Q: Which surface of the target, an IDEAL domain-containing protein from Halobacillus, does this nanobody cover?
Target sequence: MNDQEKEKFDQLLSSLRKAKSMEETRFYFDLIQDYLNTLQIEKGSVYKRMNAEELMQFEILKQQMLAASDKKEVTYFEKQIHDLITRVNLSKT
Starting nanobody, numbered sequentially rather than by an antibody scheme: QVQLQESGGGLVQAGDSLRLSCAASGRTFGIPYMGWFRQAPGKEREFVAASGRKTFITDSVKGRFTISRNNAKNTVYLQMNSLKPEDTAVYYCVAFVFTTNRGTSPLLAYEYWGQGTQVTVSS

A: It covers a mostly helical face, where the target's Phe27, Tyr28, Leu31 and Tyr35 form a hydrophobic strip beside the acidic Glu23, Asp30 and Asp34. All structures and binding outcomes here are computed predictions, not measurements.

Q: Each variant alters the parent sequence, the best nanobody so far. Do lysine in place of Arg53 and aspartate in place of Phe56, both in CDR2, improve binding?

A: No, the prediction is a regression, with no reliable pose. In the parent, Arg53 forms salt bridges with the target's Asp30 and Asp34, while Phe56 rests against its Glu23, Arg26, Phe27 and Asp30. Lysine keeps the charge, but aspartate trades a ring for an acid among acids, a plausible mismatch.

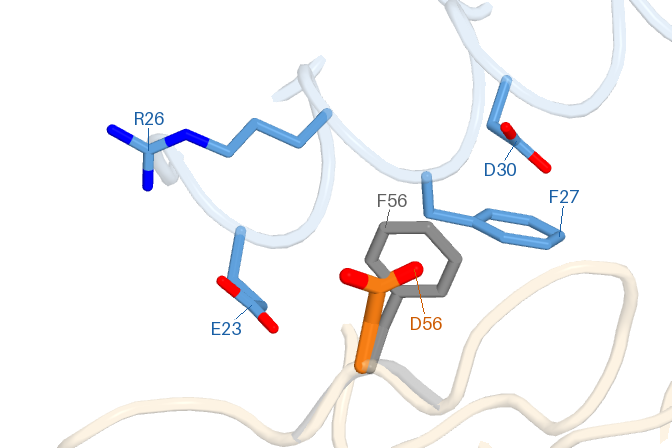
Aspartate in place of Phe56, overlaid on the parent's pose near Glu23, Arg26, Phe27 and Asp30, with the old side chain gray, the new orange and target residues blue. The close-ups each come from a single predicted structure, whose polar contacts are dashed; the description keeps to bonds found in a majority of the models.

Q: With leucine in place of Ala50 and glycine in place of Lys54, does the nanobody lose or gain affinity?

A: It loses a great deal of predicted affinity, and its placement becomes uncertain. Leucine may be too large where Ala50 meets the target's Phe27, and glycine cannot replace Lys54's salt bridge to Asp30.

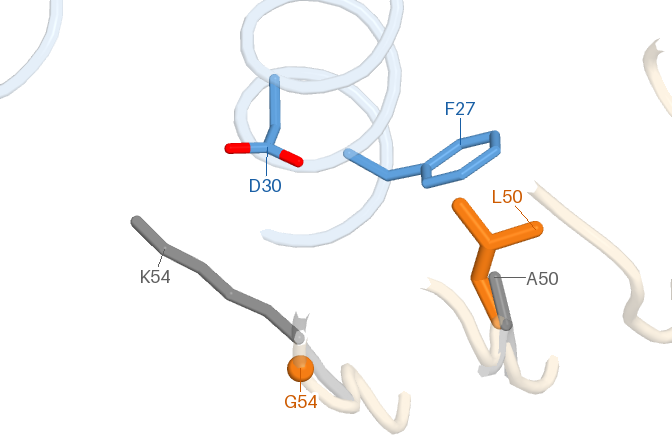
Leucine at 50 and glycine at 54, overlaid on the parent's pose by the target's Phe27 and Asp30.

Q: Are glutamate in place of Tyr33 and tryptophan in place of Ser105 likely to strengthen binding?

A: No, they probably weaken it greatly, and no dependable pose emerges. Tyr33 in CDR1 lies against the target's Phe27 and hydrogen-bonds to Asp30, which could repel glutamate. Ser105 in CDR3 binds the target's Lys43 through a backbone hydrogen bond, so tryptophan's share is unclear.

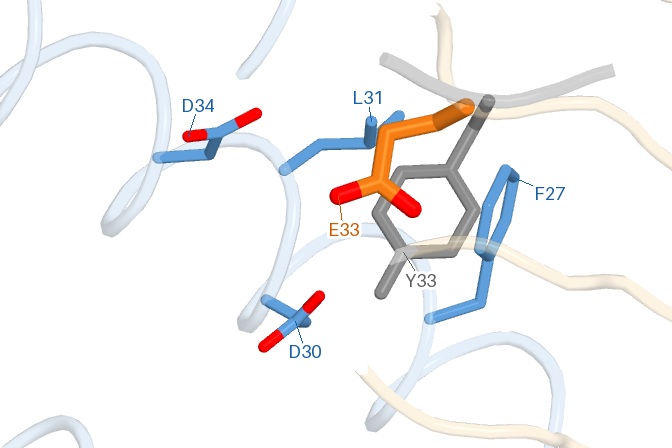
Glutamate in place of Tyr33, with the target's Phe27, Asp30, Leu31 and Asp34.

Q: Are isoleucine in place of Phe96 and tryptophan in place of Pro106 tolerated?

A: No, predicted affinity falls and the pose is unresolved. Phe96 in CDR3 covers the target's Phe27, Tyr28 and Leu31, which isoleucine may span less well. Replacing Pro106, against the target's Glu5, could also reshape the loop.

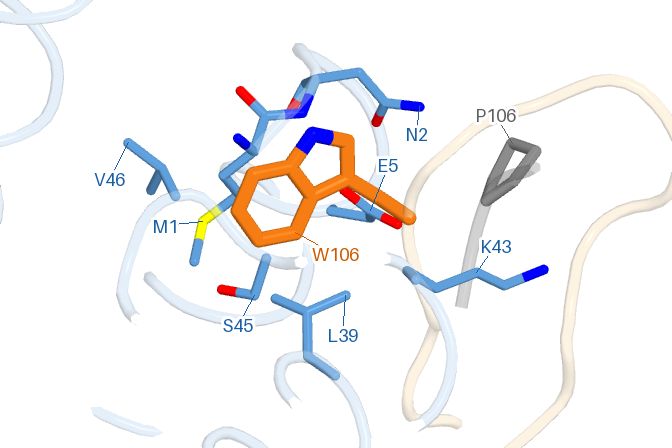
Tryptophan in place of Pro106, overlaid on the parent's pose near the target's Glu5, Leu39 and Lys43.

Q: Do tyrosine in place of Ile57 and proline in place of Ala109 favour or disfavour binding?

A: Neither, in the model. Position 57 keeps its backbone hydrogen bond to the target's Glu23, which needs no particular side chain. Pro109 adds the target's Lys8 to alanine's contacts with Leu12 and Tyr35, while contacts elsewhere come and go.

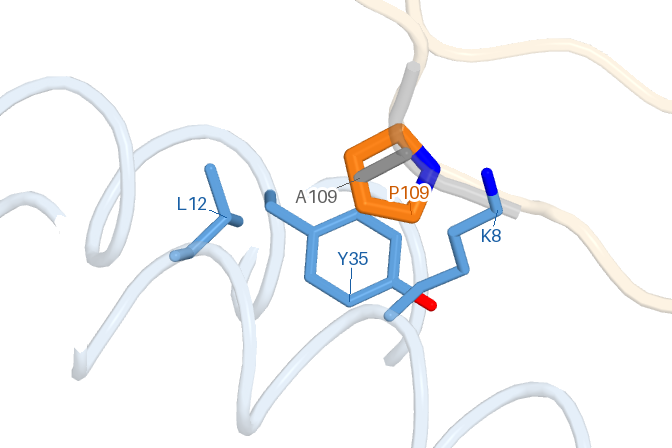
Proline in place of Ala109, with the target's Lys8, Leu12 and Tyr35.

Q: Would you expect tyrosine in place of Phe56 and glutamate in place of Thr100 to loosen the hold?

A: No, the predicted hold is about unchanged. Tyr56 keeps the ring's contacts and adds a hydrogen bond to the target's Asp30, though the nanobody's Tyr33 loses its own. Thr100 only grazes the target's Lys43; glutamate pairs with it but approaches Glu42, so attraction and repulsion may cancel.

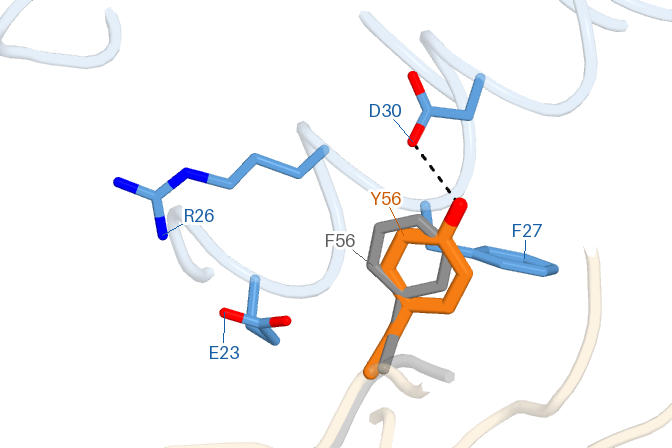
Tyrosine in place of Phe56, with the target's Glu23, Arg26, Phe27 and Asp30.

Q: Are lysine in place of Ile57 and leucine in place of Phe96 an improvement?

A: No, a predicted regression, without a trustworthy pose. Leucine stays hydrophobic but lacks the flat ring that may suit the target's Phe27 and Tyr28. Lysine could contribute too, although Ile57's backbone bond offers no obvious reason.

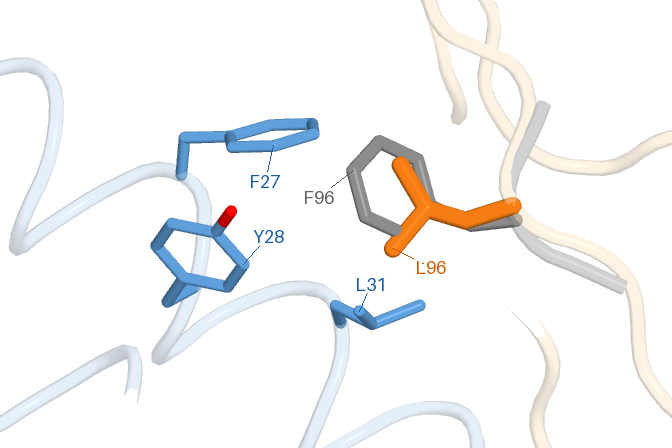
Leucine in place of Phe96, with the target's Phe27, Tyr28 and Leu31.

Q: Is affinity lost or gained with asparagine in place of Phe56 and tyrosine in place of Glu111?

A: Much is lost in the prediction, and the pose is unsettled. Glu111 only brushes the target's Ser15 and Tyr28, whereas Phe56 packs broadly. Since neutral asparagine also appears in a weaker variant, losing the ring may matter regardless of charge.

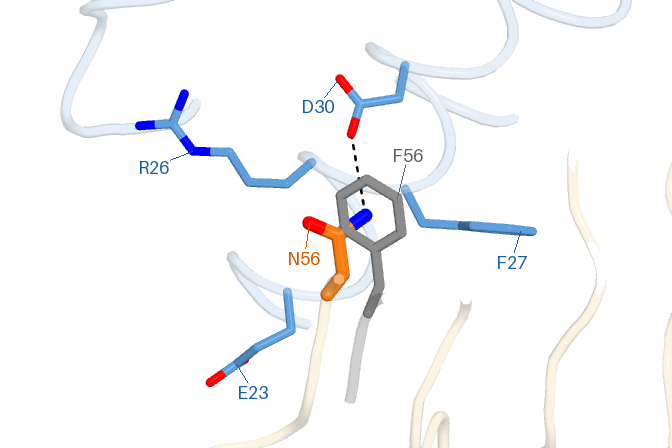
Asparagine in place of Phe56, with the target's Glu23, Arg26, Phe27 and Asp30.

Q: Are lysine in place of Thr104 and lysine in place of Leu108 likely to strengthen binding?

A: No, they are probably neutral. Position 104 loses its backbone hydrogen bond to the target's Lys43, and position 108 leaves Gln4, Glu5 and Lys8, merely skimming Tyr35. These peripheral contacts apparently count for little.

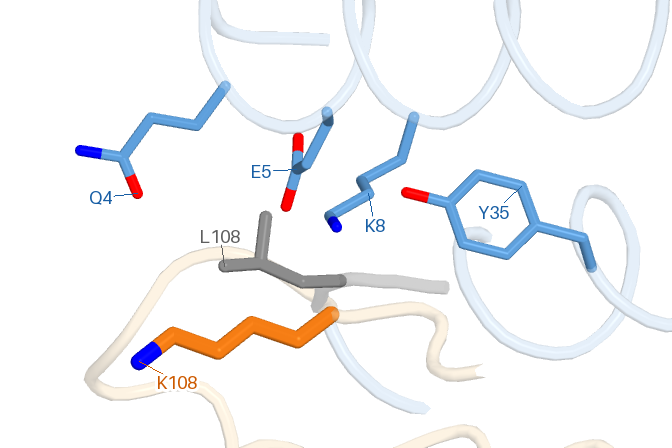
Lysine in place of Leu108, with the target's Gln4, Glu5, Lys8 and Tyr35.

Q: Does the nanobody tolerate arginine in place of Ala50 and valine in place of Thr58?

A: No, computed affinity drops sharply, leaving no credible pose. Thr58 scarcely reaches the target's Ser21 and Glu23, so crowding between arginine and the target's Phe27 seems likelier, echoing leucine at 50.

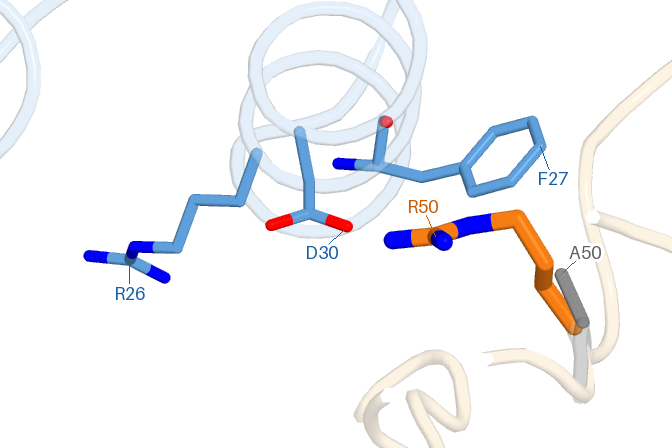
Arginine in place of Ala50, overlaid on the parent's pose by the target's Arg26, Phe27 and Asp30.

Q: Comment on valine in place of Phe56 with histidine in place of Thr58.

A: They disfavour predicted binding, and the docking is uncertain. Valine is hydrophobic but probably too short to cover the target's Arg26 and Phe27 as the ring does. Histidine's effect at the rim cannot be separated out.

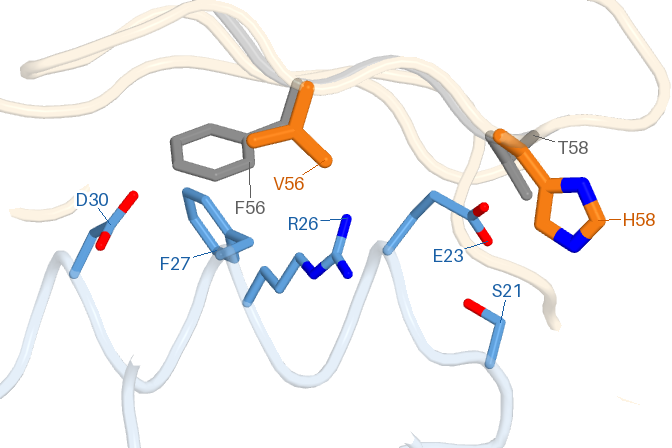
Valine at 56 and histidine at 58, with the target's Ser21, Glu23, Arg26, Phe27 and Asp30.

Q: Would arginine in place of Ile57 and leucine in place of Phe96 loosen the hold?

A: Yes, greatly, by prediction, with no firm pose. The ring over the target's hydrophobic strip is missing again. This fares worse than the matching lysine variant, hinting that side chain 57 matters, though the contacts don't show why.

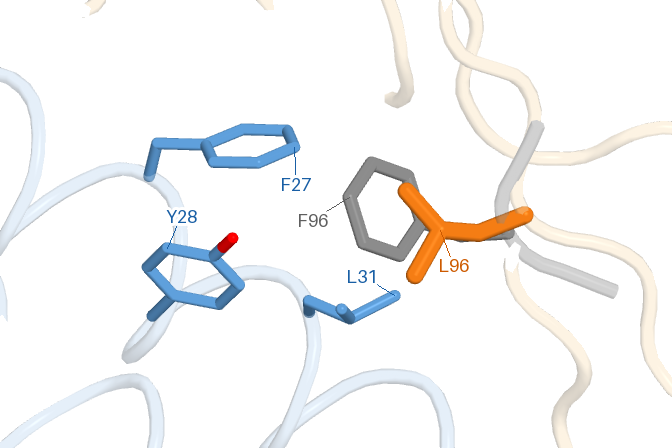
Leucine in place of Phe96, beside the target's Phe27, Tyr28 and Leu31.

Q: Do tyrosine in place of Phe96 and proline in place of Leu107 improve binding?

A: No, modelled binding is neither better nor worse. Tyr96 retains the ring's packing and hydrogen-bonds to the target's Tyr28, consistent with an aromatic preference. Pro107 keeps the backbone bond to the target's Tyr35, loses the one to Glu5, and lies against Thr38, Leu39 and Glu42.

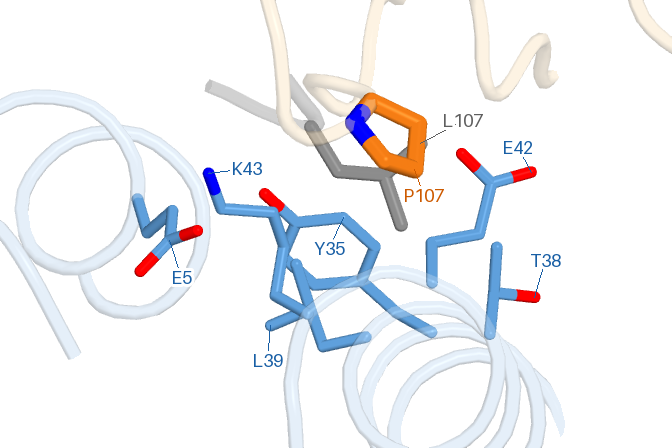
Proline in place of Leu107, with the target's Glu5, Tyr35, Thr38, Leu39 and Glu42.

Q: With arginine in place of Pro32 and tyrosine in place of Phe56, is affinity lost or gained?

A: The predicted gain is large, and both substitutions enter the parent sequence. Pro32 in CDR1 makes no steady contact, whereas arginine forms a salt bridge with the target's Asp34 and a hydrogen bond to Thr38, as the nanobody's Arg53 releases Asp34. Tyr56 again bonds to Asp30. Its earlier neutral pairing suggests arginine matters more, though neither is tested alone.

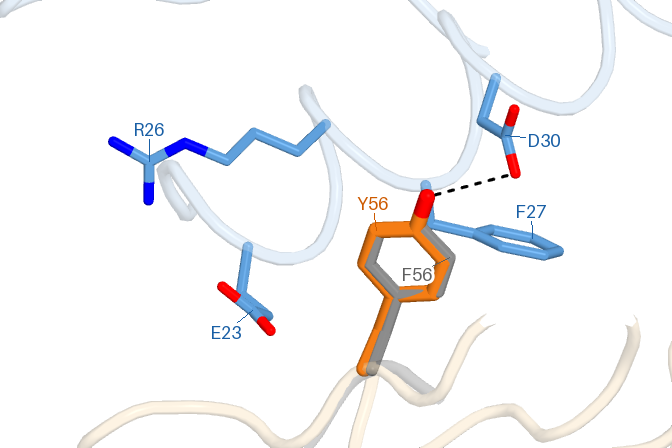
Tyrosine in place of Phe56, among the target's Glu23, Arg26, Phe27 and Asp30.

Q: Are valine in place of Tyr33 and phenylalanine in place of Ser105 likely to strengthen this new parent's binding?

A: No, they probably weaken it. Valine still touches the target's Phe27 but cannot hydrogen-bond to Asp30. Phe105 trades serine's hydrogen bond to the target's Lys43 for packing against Glu42 and Lys43. Either trade could be costly.

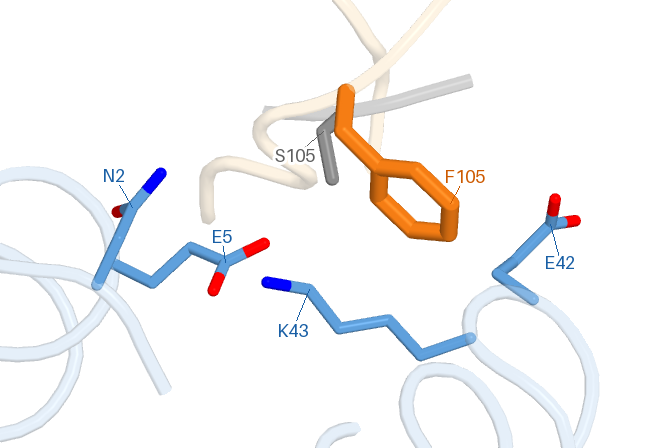
Phenylalanine in place of Ser105, with the target's Asn2, Glu5, Glu42 and Lys43.

Q: Are tyrosine in place of Leu107 and tryptophan in place of Leu108 tolerated?

A: No, predicted affinity plunges and the pose becomes unreliable. Leu107 fits against the target's Tyr35, Thr38 and Leu39, and Leu108 against Gln4, Glu5 and Lys8. Given the tolerated proline and lysine here, two bulky rings may simply not fit.

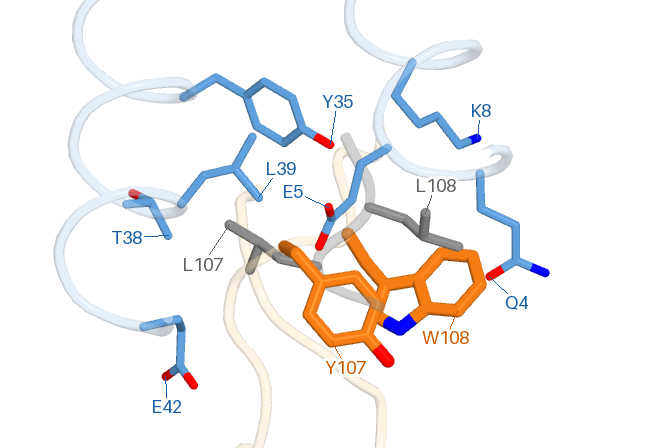
Tyrosine at 107 and tryptophan at 108, with the target's Gln4, Glu5, Lys8, Tyr35, Thr38 and Leu39.

Q: Do aspartate in place of Tyr56 and glutamine in place of Phe96 favour or disfavour binding?

A: They strongly disfavour it in the model, which finds no convincing pose. Both rings that meet the target's Phe27 from these positions become polar groups, and aspartate may also repel its Asp30.

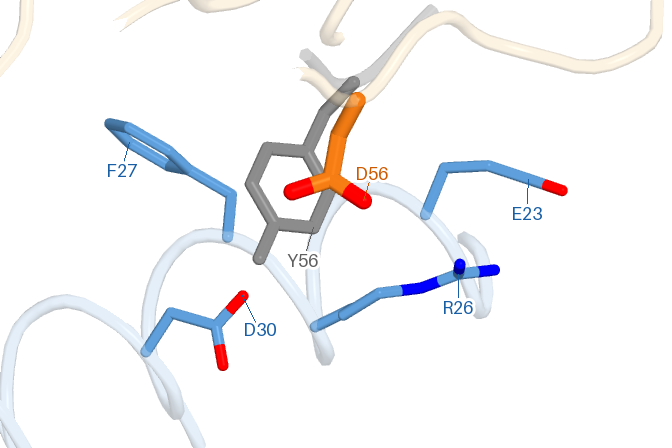
Aspartate in place of Tyr56, with the target's Glu23, Arg26, Phe27 and Asp30.

Q: Would phenylalanine in place of Tyr56 and leucine in place of Ala109 loosen the hold?

A: No, the expected hold is much the same. Phe56 keeps the packing without the hydrogen bond to the target's Asp30, while Leu109 extends from the target's Tyr35 to Leu12 and Leu31. Either the hydroxyl matters little or leucine compensates.

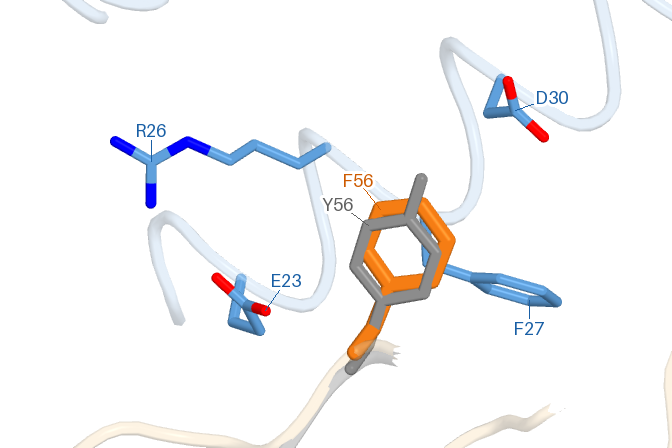
Phenylalanine in place of Tyr56, with the target's Glu23, Arg26, Phe27 and Asp30.

Q: Are arginine in place of Thr100 and isoleucine in place of Leu107 an improvement?

A: Yes, a predicted improvement, and both are carried forward. Thr100 has no steady partner, but arginine forms a salt bridge with the target's Glu42. Ile107 keeps the backbone bond to the target's Tyr35 and packs against Thr38 and Glu42, giving up Glu5 and Leu39. The nanobody's Arg53 regains Asp34. The charge pairing plausibly helps, but credit belongs to the pair.

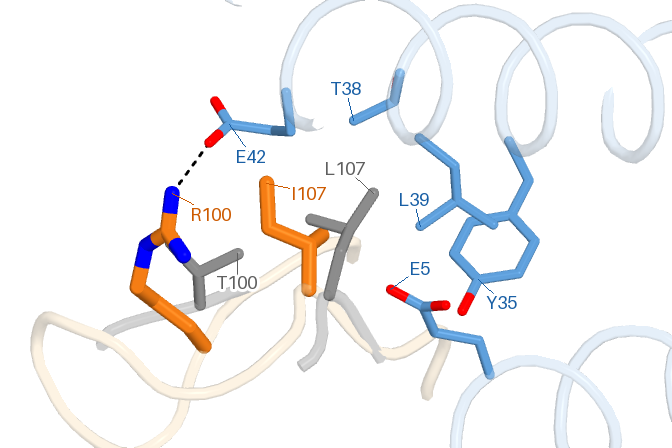
Isoleucine at 107 and arginine at 100, with the target's Glu5, Tyr35, Thr38, Leu39 and Glu42.

Q: Which design is best overall?

A: That one, with Arg32, Tyr56, Arg100 and Ile107. It is predicted to bind far better than the start, with moderate confidence in the interface.
Final sequence: QVQLQESGGGLVQAGDSLRLSCAASGRTFGIRYMGWFRQAPGKEREFVAASGRKTYITDSVKGRFTISRNNAKNTVYLQMNSLKPEDTAVYYCVAFVFTRNRGTSPILAYEYWGQGTQVTVSS

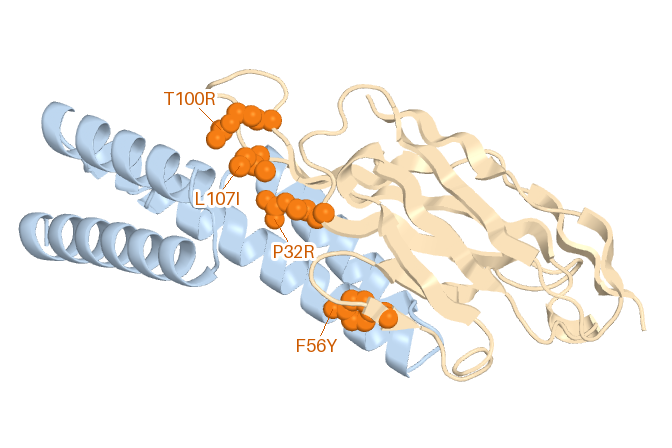
The whole final complex, with the target pale blue, the nanobody pale orange and side chains that differ from the start as orange spheres.

Q: What does this target want from a binder?

A: The predictions favour aromatic rings at nanobody positions 33, 56 and 96 and a small residue at 50, gathered around the target's Phe27. The unvaried Phe47 and Phe98 extend this cover along the hydrophobic strip.

Around that core, they favour positive side chains facing the target's acids: Lys54 at Asp30, Arg53 at Asp34 and Arg100 at Glu42. Arg32 belongs here too, although the final model retains only its hydrogen bond to the target's Thr38. Position 107 suits a modest hydrophobic residue with its backbone bonded to the target's Tyr35, while 104 and 109 appear forgiving.

They disfavour losing the core rings, placing acids near the target's Asp30, enlarging position 50, and putting bulky rings at both 107 and 108. Because the substitutions come in pairs, each single-position preference remains an inference.